A binder for this site had to cover an exposed hydrophobic patch while accommodating the charged groups around it. The target, a VapC family toxin of a type II toxin-antitoxin system from Paracoccaceae, presented tryptophan, methionine and aliphatic side chains on its helices, bordered by lysines and arginines.

The target sequence was: MRILVDTQALLWWLMDSERLGAKARRIFVSDEPVVSPVVLWEIAIKASLGKLSADVSEVSRVIAEQGLERLGISDRHMTSLQALPFHHRDPFDRMLIAQSEAEAMPLLTSDAKIARYGIAILDSTQ

The starting design, a helical minibinder of 66 residues, was: KKMTKEDMRDAVEENPDTAIRYLAQGEIKVATVLGMYFAALASDNADPDDEEKADELFDRLLGEYQ

Predicted structure:
């Protein structure tokens, strides 16, 4: 099953963090984790603000090394984004929600607030 | 056309999804700088101190195009 992962879940997986739940780890091992370009974009921004120590080039290399699927940004994703309500102005979250909806993929996240959009959510802490 | 820092601020205010358009076009440096201005100026988690960091990033990533 293809499962869209948010930035936090990906970083926890790559760093072997105990914060990533056992069920979420199994998703990375046995399911099809999908990485959006907005995840690398968020990493780049937070690193530039000094709020994250991850290196985009290293993350990109490990994604390729582990064979994780990379998702592009398609016209369908942009159409879904255009239709999203502006309850939430975070562009990283907005695009992930739009892609989850357009691709009919659950979103792996620890952010319970995203459930308000009515997409399928998997809790990255479980 | 080169975007100025003021052009970046204007783009953030006019259409919050502008940075995503650049990202979709593969313009990663432009999209990242716009994302920094969005985080500093317009996002729900805006931190005014981050505007100076956005200006610094603009100079580092896009100033080389001059």
């Amino acid at each position: 099953m293809r499962i869209l992962v948010d930035t936090q879940a990906l970083l926890w997986w790559l760093m072997d963090s105990e914060r990533l739940g056992a069920k979420a780890r199994r998703i990375f091992v046995s399911d099809e984790p999908v990485v959006s370009p907005v995840v690398l974009w968020e990493i780049a921004i937070k690193a530039s603000l000094g709020k994250l120590s991850a290196d985009v080039s290293e993350v990109s290399r490990v994604i390729a090394e582990q064979g994780l699927e990379r998702l592009g940004i398609s016209d369908r994703h942009m159409t879904s984004l255009q239709a999203l309500p502006f309850h939430h102005r975070d562009p990283f979250d907005r695009m992930l929600i739009a892609q989850s909806e357009a691709e009919a993929m659950p979103l792996l996240t620890s952010d319970a607030k995203i459930a308000r959009y009515g997409i399928a959510i998997l809790d990255s802490t479980q | 056309k080169k975007m100025t820092k003021e052009d970046m601020r204007d783009a953030v205010e006019e259409n919050p999804d502008t940075a995503i358009r650049y990202l979709a076009q593969g313009e990663i440096k432009v999209a990242t700088v716009l994302g920094m201005y969005f985080a500093a100026l317009a996002s729900d988690n805006a931190d005014p101190d981050d505007e100076e960091k956005a200006d610094e990033l603009f100079d580092r990533l896009l100033g080389e195009y001059q």

All structures here were computed, and every statement about binding rests on a prediction for the interface, not on a measurement.

At the start, the binder's second helix lay against target Trp41, Ile73, Met78, Leu81 and Met95. Its third helix reached target Ile45, Leu49 and Pro91, while the following loop and fourth helix met target Lys51. Each round altered the incumbent, meaning the best design so far, and was judged against it.

Round 1 made the substitution Ile20→Val in the binder's second helix, and the modelled interface improved. Isoleucine had rested against target Trp41, Met78, Leu81 and Met95. Valine, one carbon smaller, exchanged Met78 for Pro91, and binder Thr32 gained a hydrogen bond to target Trp41. The smaller branched side chain may have let the helix settle more comfortably into the patch. This variant became the incumbent.

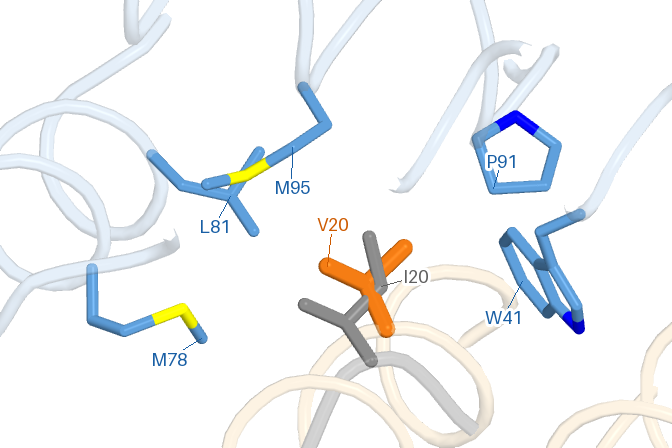
Binder Ile20→Val, with the old side chain in gray, the new one in orange, and target Trp41, Met78, Leu81, Pro91 and Met95 in blue. The close-ups each come from a single predicted structure, whose polar contacts are dashed; only those that persist from model to model count as bonds in the text.

In round 2, Ala31→Val/Phe38→Met ranked far worse. Both positions lay in the third helix, where the alanine had touched target Trp41 and the phenylalanine target Pro91. The variant could not be placed reliably on the target, so its contacts were unknown. Crowding at the tryptophan and loss of a ring against the proline were both plausible causes, and neither substitution was kept.

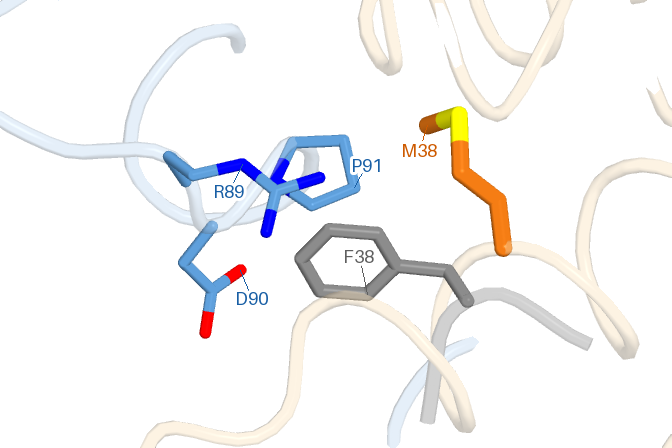
Binder Phe38→Met, shown with target Arg89, Asp90 and Pro91.

Ala19→Tyr, in round 3, was predicted to weaken binding greatly. This second-helix alanine had sat against target Trp41. Tyrosine kept that contact, reached target Pro91 and hydrogen-bonded to its backbone. However, binder Val20 lost its hold on both residues, and binder Pro16 left target Arg89. The large ring apparently made its contacts at its neighbours' expense, so alanine stayed.

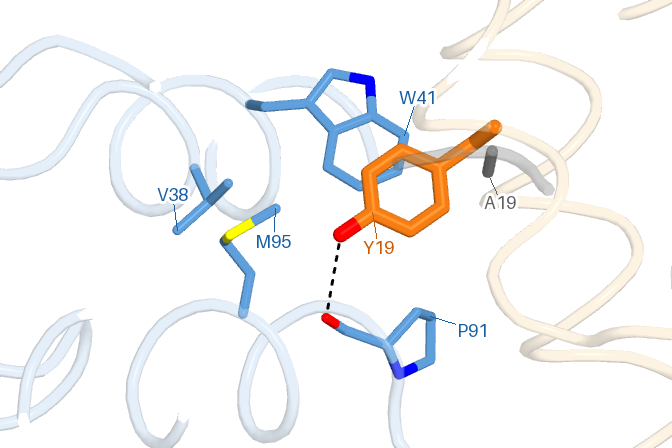
Binder Ala19→Tyr among target Val38, Trp41, Pro91 and Met95.

Round 4 tried Ala19→Arg/Ala39→Tyr, which ranked far worse than the incumbent. Binder Ala19 had contacted target Trp41, while Ala39, in the third helix, had only grazed target Leu49. No dependable bound arrangement emerged. A shortage of room at position 19 would fit both this round and the previous one, although the tyrosine at 39 could also have contributed.

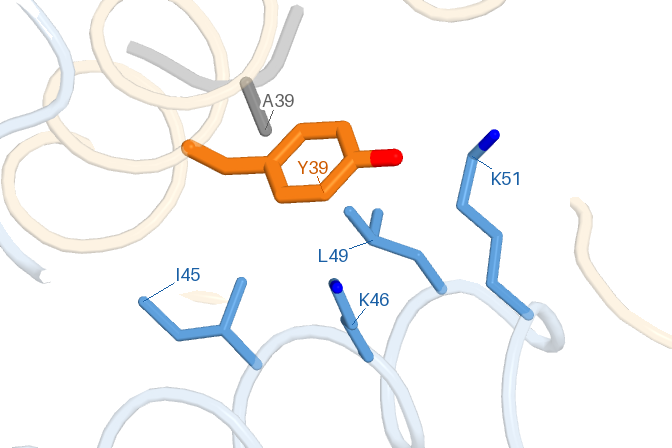
Binder Ala39→Tyr, shown with target Ile45, Lys46, Leu49 and Lys51.

With Met36→Ala/Leu61→Tyr in round 5, the modelled interaction was essentially unchanged. The third-helix methionine had lain across target Ile45, Ser48 and Leu49, whereas alanine merely brushed Ile45 and Leu49. In the fourth helix, Leu61 had lacked a consistent partner, and tyrosine only just reached target Ser48. Binder Leu57 also came against that serine, but binder Thr32 lost its hydrogen bond and Asp50 its contact with target Leu49. Gains and losses may have cancelled, and the incumbent stood.

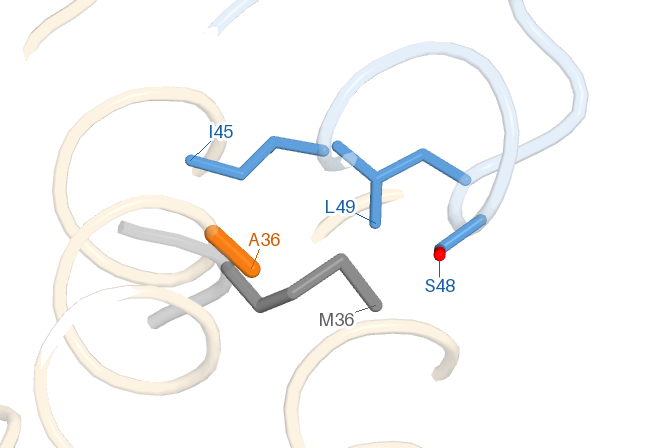
Binder Met36→Ala beside target Ile45, Ser48 and Leu49.

Round 6 introduced Asn15→Asp/Asp17→Ala, and the modelled interface deteriorated. Loop position 15 lost a faint contact with target Phe86. At position 17, in the second helix, alanine still touched target Leu81 but could not replace the aspartate's salt bridge to target Arg94. Binder Pro16 and Val20 lost packing too. The missing charge pair was a likely cause, though the substitutions were not tested separately, and both were dropped.

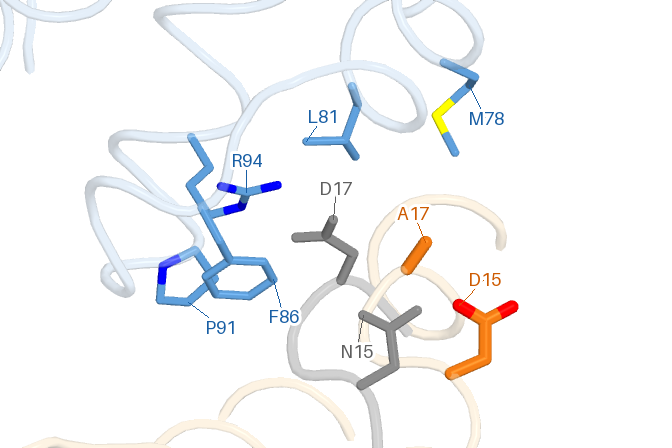
Binder Asn15→Asp/Asp17→Ala with target Met78, Leu81, Phe86, Pro91 and Arg94.

Gly35→Ala followed in round 7 and made the modelled interaction weaker. The third-helix glycine had scarcely met target Trp41 and Ile45. The added methyl group pressed on both, while binder Val20 lost contact with Trp41. Alanine usually suits a helix better than glycine, but here it may have acted as a wedge between closely fitting surfaces. Glycine was retained.

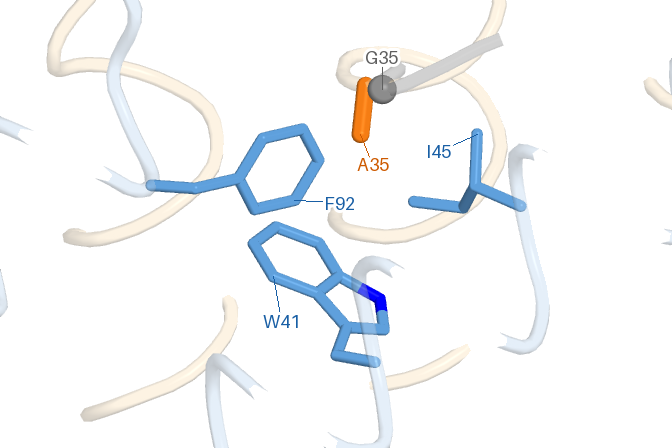
Binder Gly35→Ala near target Trp41, Ile45 and Phe92.

Round 8 combined Met36→Ala/Phe38→Trp, and the design ranked far better. Phenylalanine had contacted only target Pro91. Tryptophan spread across target Arg89, Asp90, Pro91 and Phe92 and hydrogen-bonded to the Arg89 backbone, in keeping with a ring system that offers both more surface and an NH donor. Binder Ala36 again made only glancing contacts, and Leu57 again met target Ser48. Binder Asn45 gained a backbone hydrogen bond to target Lys51, while Asp50 left target Leu49. Since Met36→Ala had been part of a neutral pair in round 5, tryptophan was the likelier source of the gain, though the two might have cooperated. Both were carried forward.

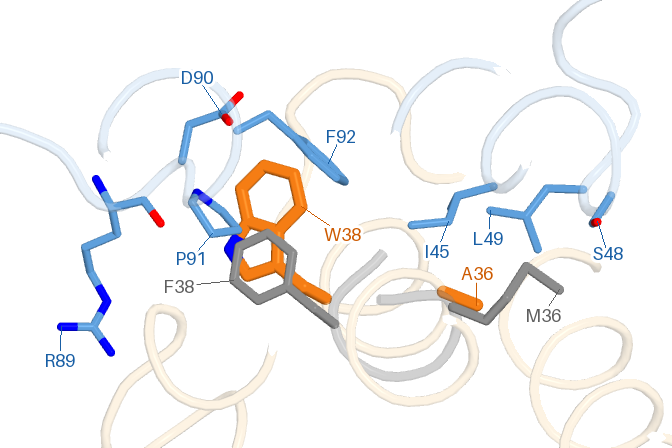
Binder Met36→Ala/Phe38→Trp with target Ile45, Ser48, Leu49 and the stretch from Arg89 to Phe92.

In round 9, Leu23→Tyr left predicted binding about the same. The second-helix leucine had packed against target Trp41 and Ile73, and tyrosine preserved both contacts while adding target Pro37. Elsewhere, binder Asp50 gained packing on target Lys51, and binder Val20 lost a contact with target Met78. There seemed to be room for a ring but no reward for it, so leucine remained.

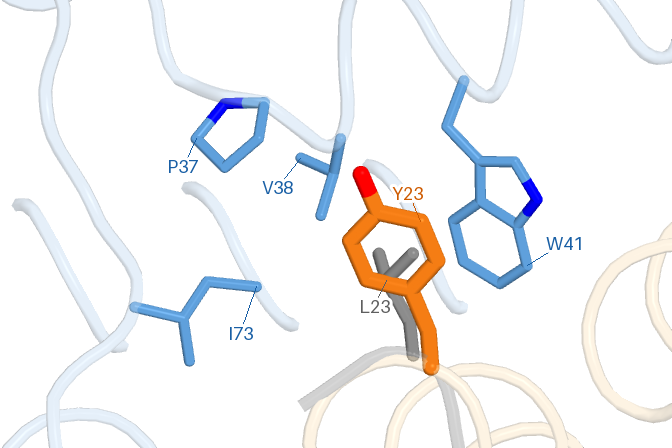
Binder Leu23→Tyr beside target Pro37, Val38, Trp41 and Ile73.

Round 10 tested Leu23→Met, and the modelled interface deteriorated sharply. Methionine held on to target Trp41 but not Ile73. Binder Val20 again lost target Met78, which had carried no evident cost in round 9. The comparison suggested that covering Ile73 mattered, and that a flexible, unbranched chain did it less well than leucine or tyrosine.

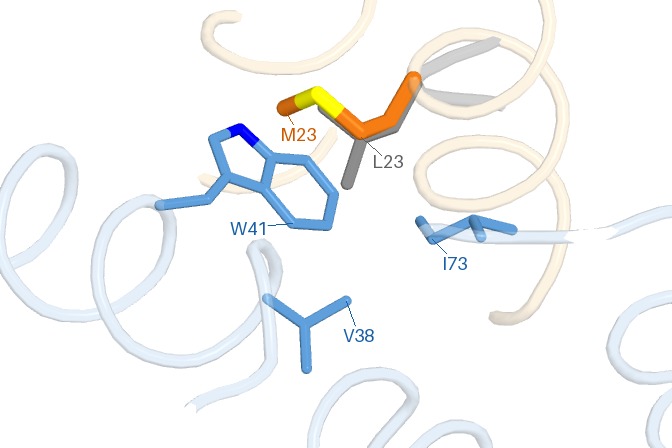
Binder Leu23→Met beside target Val38, Trp41 and Ile73.

Ala39→Ile/Asn45→Glu, in round 11, was predicted to strengthen binding. Where alanine had hardly reached target Leu49, isoleucine nestled among target Ile45, Lys46, Leu49, Lys51 and Phe92. In the binder's loop, Glu45 kept the backbone hydrogen bond to target Lys51 and added a salt bridge to Lys46. Binder Thr32 and Ala36 also gained packing. Lysine has a nonpolar stem and a charged tip, and this pair plausibly satisfied both, although the individual contributions were not resolved. The variant became the incumbent.

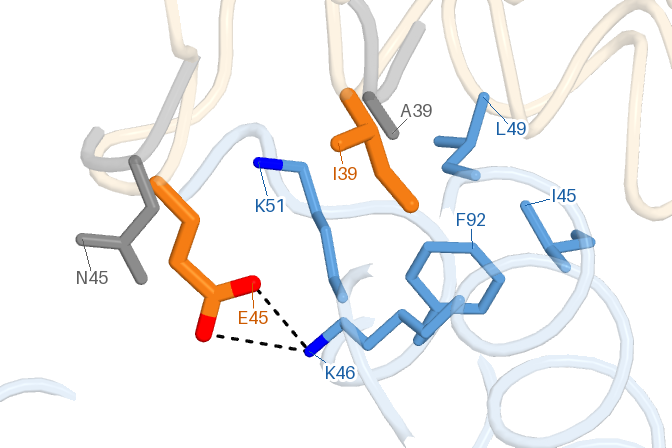
Binder Ala39→Ile/Asn45→Glu with target Ile45, Lys46, Leu49, Lys51 and Phe92.

Round 12 brought Asp17→Thr/Leu23→Phe, and the modelled interaction became much weaker. Threonine stayed against target Leu81 but offered Arg94 a hydrogen bond in place of a salt bridge. Phenylalanine kept leucine's contacts with target Val38, Trp41 and Ile73 and added Pro37. Binder Pro16, Ala19 and Val20 all lost some packing. Because position 23 had tolerated tyrosine, suspicion fell more on the lost charge, without clearing the phenylalanine.

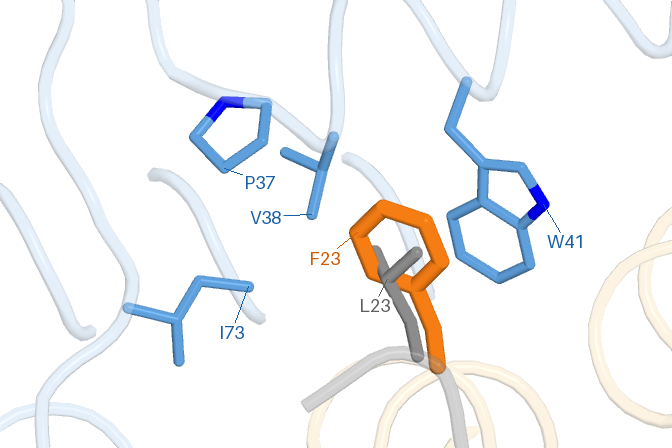
Binder Leu23→Phe beside target Pro37, Val38, Trp41 and Ile73.

In round 13, Asp17→Ala/Trp38→Phe ranked far worse. Alanine gave up the salt bridge and the contact with target Leu81, only skimming Pro91 and Arg94. Phenylalanine touched the same target residues as tryptophan, Arg89 through Phe92, with a smaller ring. Binder Val12 gained a backbone hydrogen bond to target Arg89, while Pro16 and Val20 lost packing. Rounds 6 and 8 suggested that either substitution could have been costly, and neither was kept.

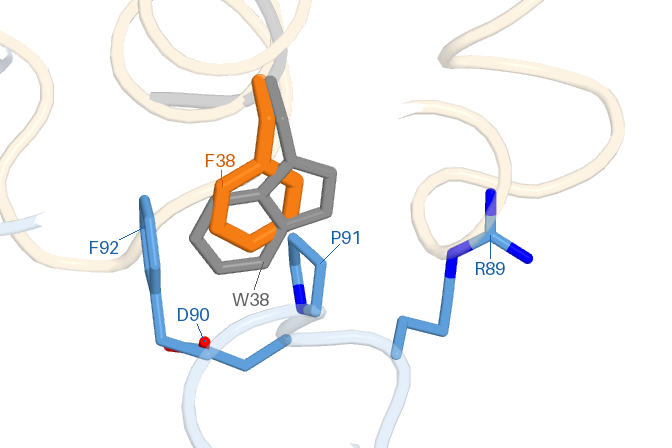
Binder Trp38→Phe with target Arg89, Asp90, Pro91 and Phe92.

Val12→Phe/Ala36→Gly, the pair in round 14, was predicted to weaken binding substantially. Position 12, in the first helix, only brushed target Arg89 with either side chain. Glycine at 36 loosened the contact with target Leu49, and binder Asp47 lost its salt bridge to target Lys51, although binder Asp50 gained packing there. Glycine may have made the third helix less stable, but an effect of the phenylalanine could not be excluded.

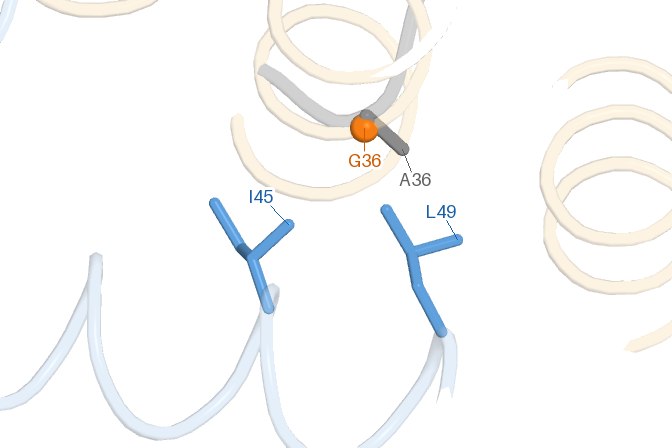
Binder Ala36→Gly next to target Ile45 and Leu49.

Round 15 made the substitution Gly63→Pro, and the modelled interface improved. Neither residue made a lasting target contact from this loop near the binder's C terminus, and the only change elsewhere was that binder Val20 left target Met78. The contacts did not explain the result, though proline might have stiffened the tail. Pro63 joined the incumbent.

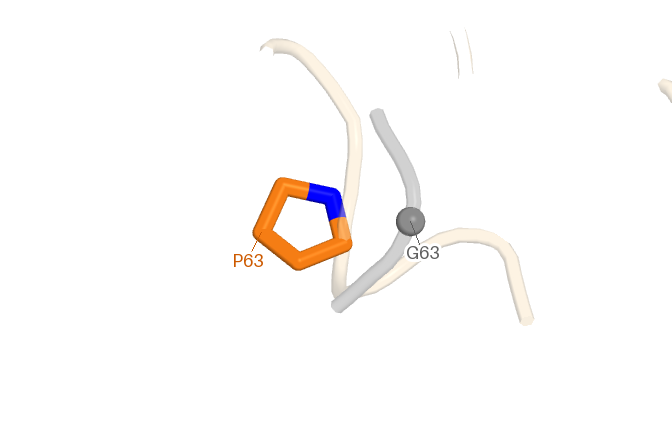
Binder Gly63→Pro, with no target residue near enough to be drawn.

In round 16, Asp47→Tyr ranked far worse. The loop aspartate had formed a salt bridge with target Lys51, and with tyrosine the binder's placement became too uncertain to read contacts from. Replacing a small anion with a bulky neutral ring probably cost that attraction and may also have disturbed the loop. Aspartate stayed.

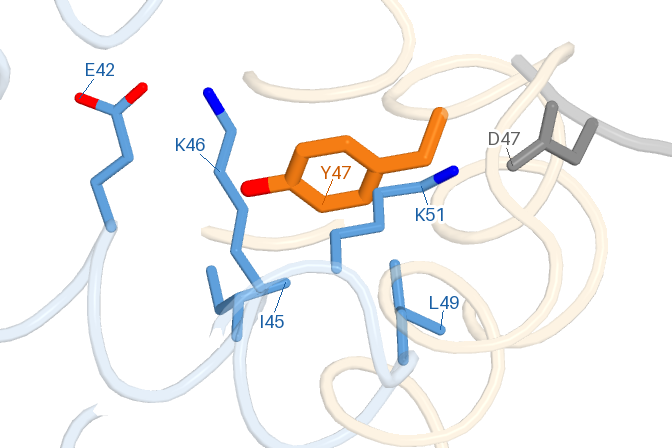
Binder Asp47→Tyr, laid onto the earlier design's pose, with target Glu42, Ile45, Lys46, Leu49 and Lys51.

Round 17 tried Asp17→Tyr/Arg21→Pro, and the modelled interaction grew far weaker. Tyrosine contacted target Leu81, Pro91, Arg94 and Met95, but replaced the salt bridge to Arg94 with a hydrogen bond. Proline lost the arginine's contact with target Met78. Binder Val20 traded target Trp41 for Ile73 and Met78, and binder Pro16 left target Phe86 and Arg89. Proline lacks a backbone NH and may have distorted the second helix, compounding the loss of charge. Both substitutions were discarded.

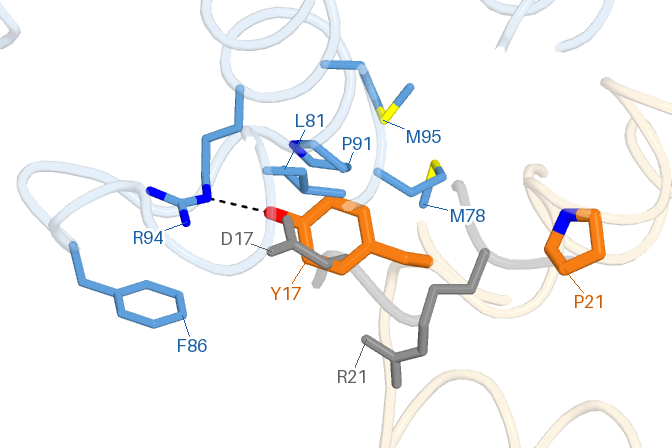
Binder Asp17→Tyr/Arg21→Pro with target Met78, Leu81, Phe86, Pro91, Arg94 and Met95.

The best design overall was therefore the incumbent from round 15, carrying Ile20→Val/Met36→Ala/Phe38→Trp/Ala39→Ile/Asn45→Glu/Gly63→Pro. It ranked far better than the start, and its interface was predicted with confidence.

Its sequence was: KKMTKEDMRDAVEENPDTAVRYLAQGEIKVATVLGAYWIALASDEADPDDEEKADELFDRLLPEYQ

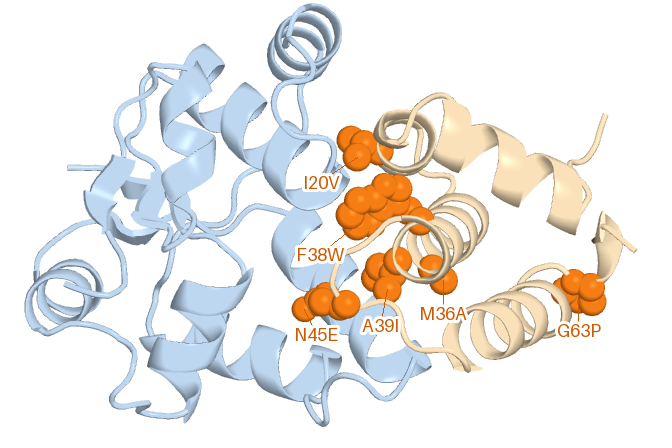
The whole final complex, with the target in pale blue, the binder in pale orange and the side chains that differ from the start as orange spheres.

Taken together, the predictions favored a close hydrophobic fit around target Trp41, with small binder residues at 19, 31 and 35, valine at 20, and leucine or tyrosine at 23 to cover target Ile73. The best-ranked designs placed their bulk further along the third helix, with Trp38 across target Pro91 and its neighbours and Ile39 between target Ile45, Leu49 and Phe92, while alanine sufficed at 36. Around this core they set acidic side chains against the target's basic ones: binder Asp17 with Arg94, Glu45 with Lys46, and Asp47 and Asp50 with Lys51. Proline at 63 was also favored, for no reason visible in the contacts.

The predictions disfavored enlarging binder positions 19 and 35, methionine at 23 and tyrosine in place of Asp47. On the less direct evidence of paired substitutions, they also argued against removing the charge at 17, shrinking the tryptophan at 38, or putting glycine at 36 or proline at 21. Added contacts tended to be a poor bargain when they came with the loss of a salt bridge or of the packing between binder Val20 and target Trp41.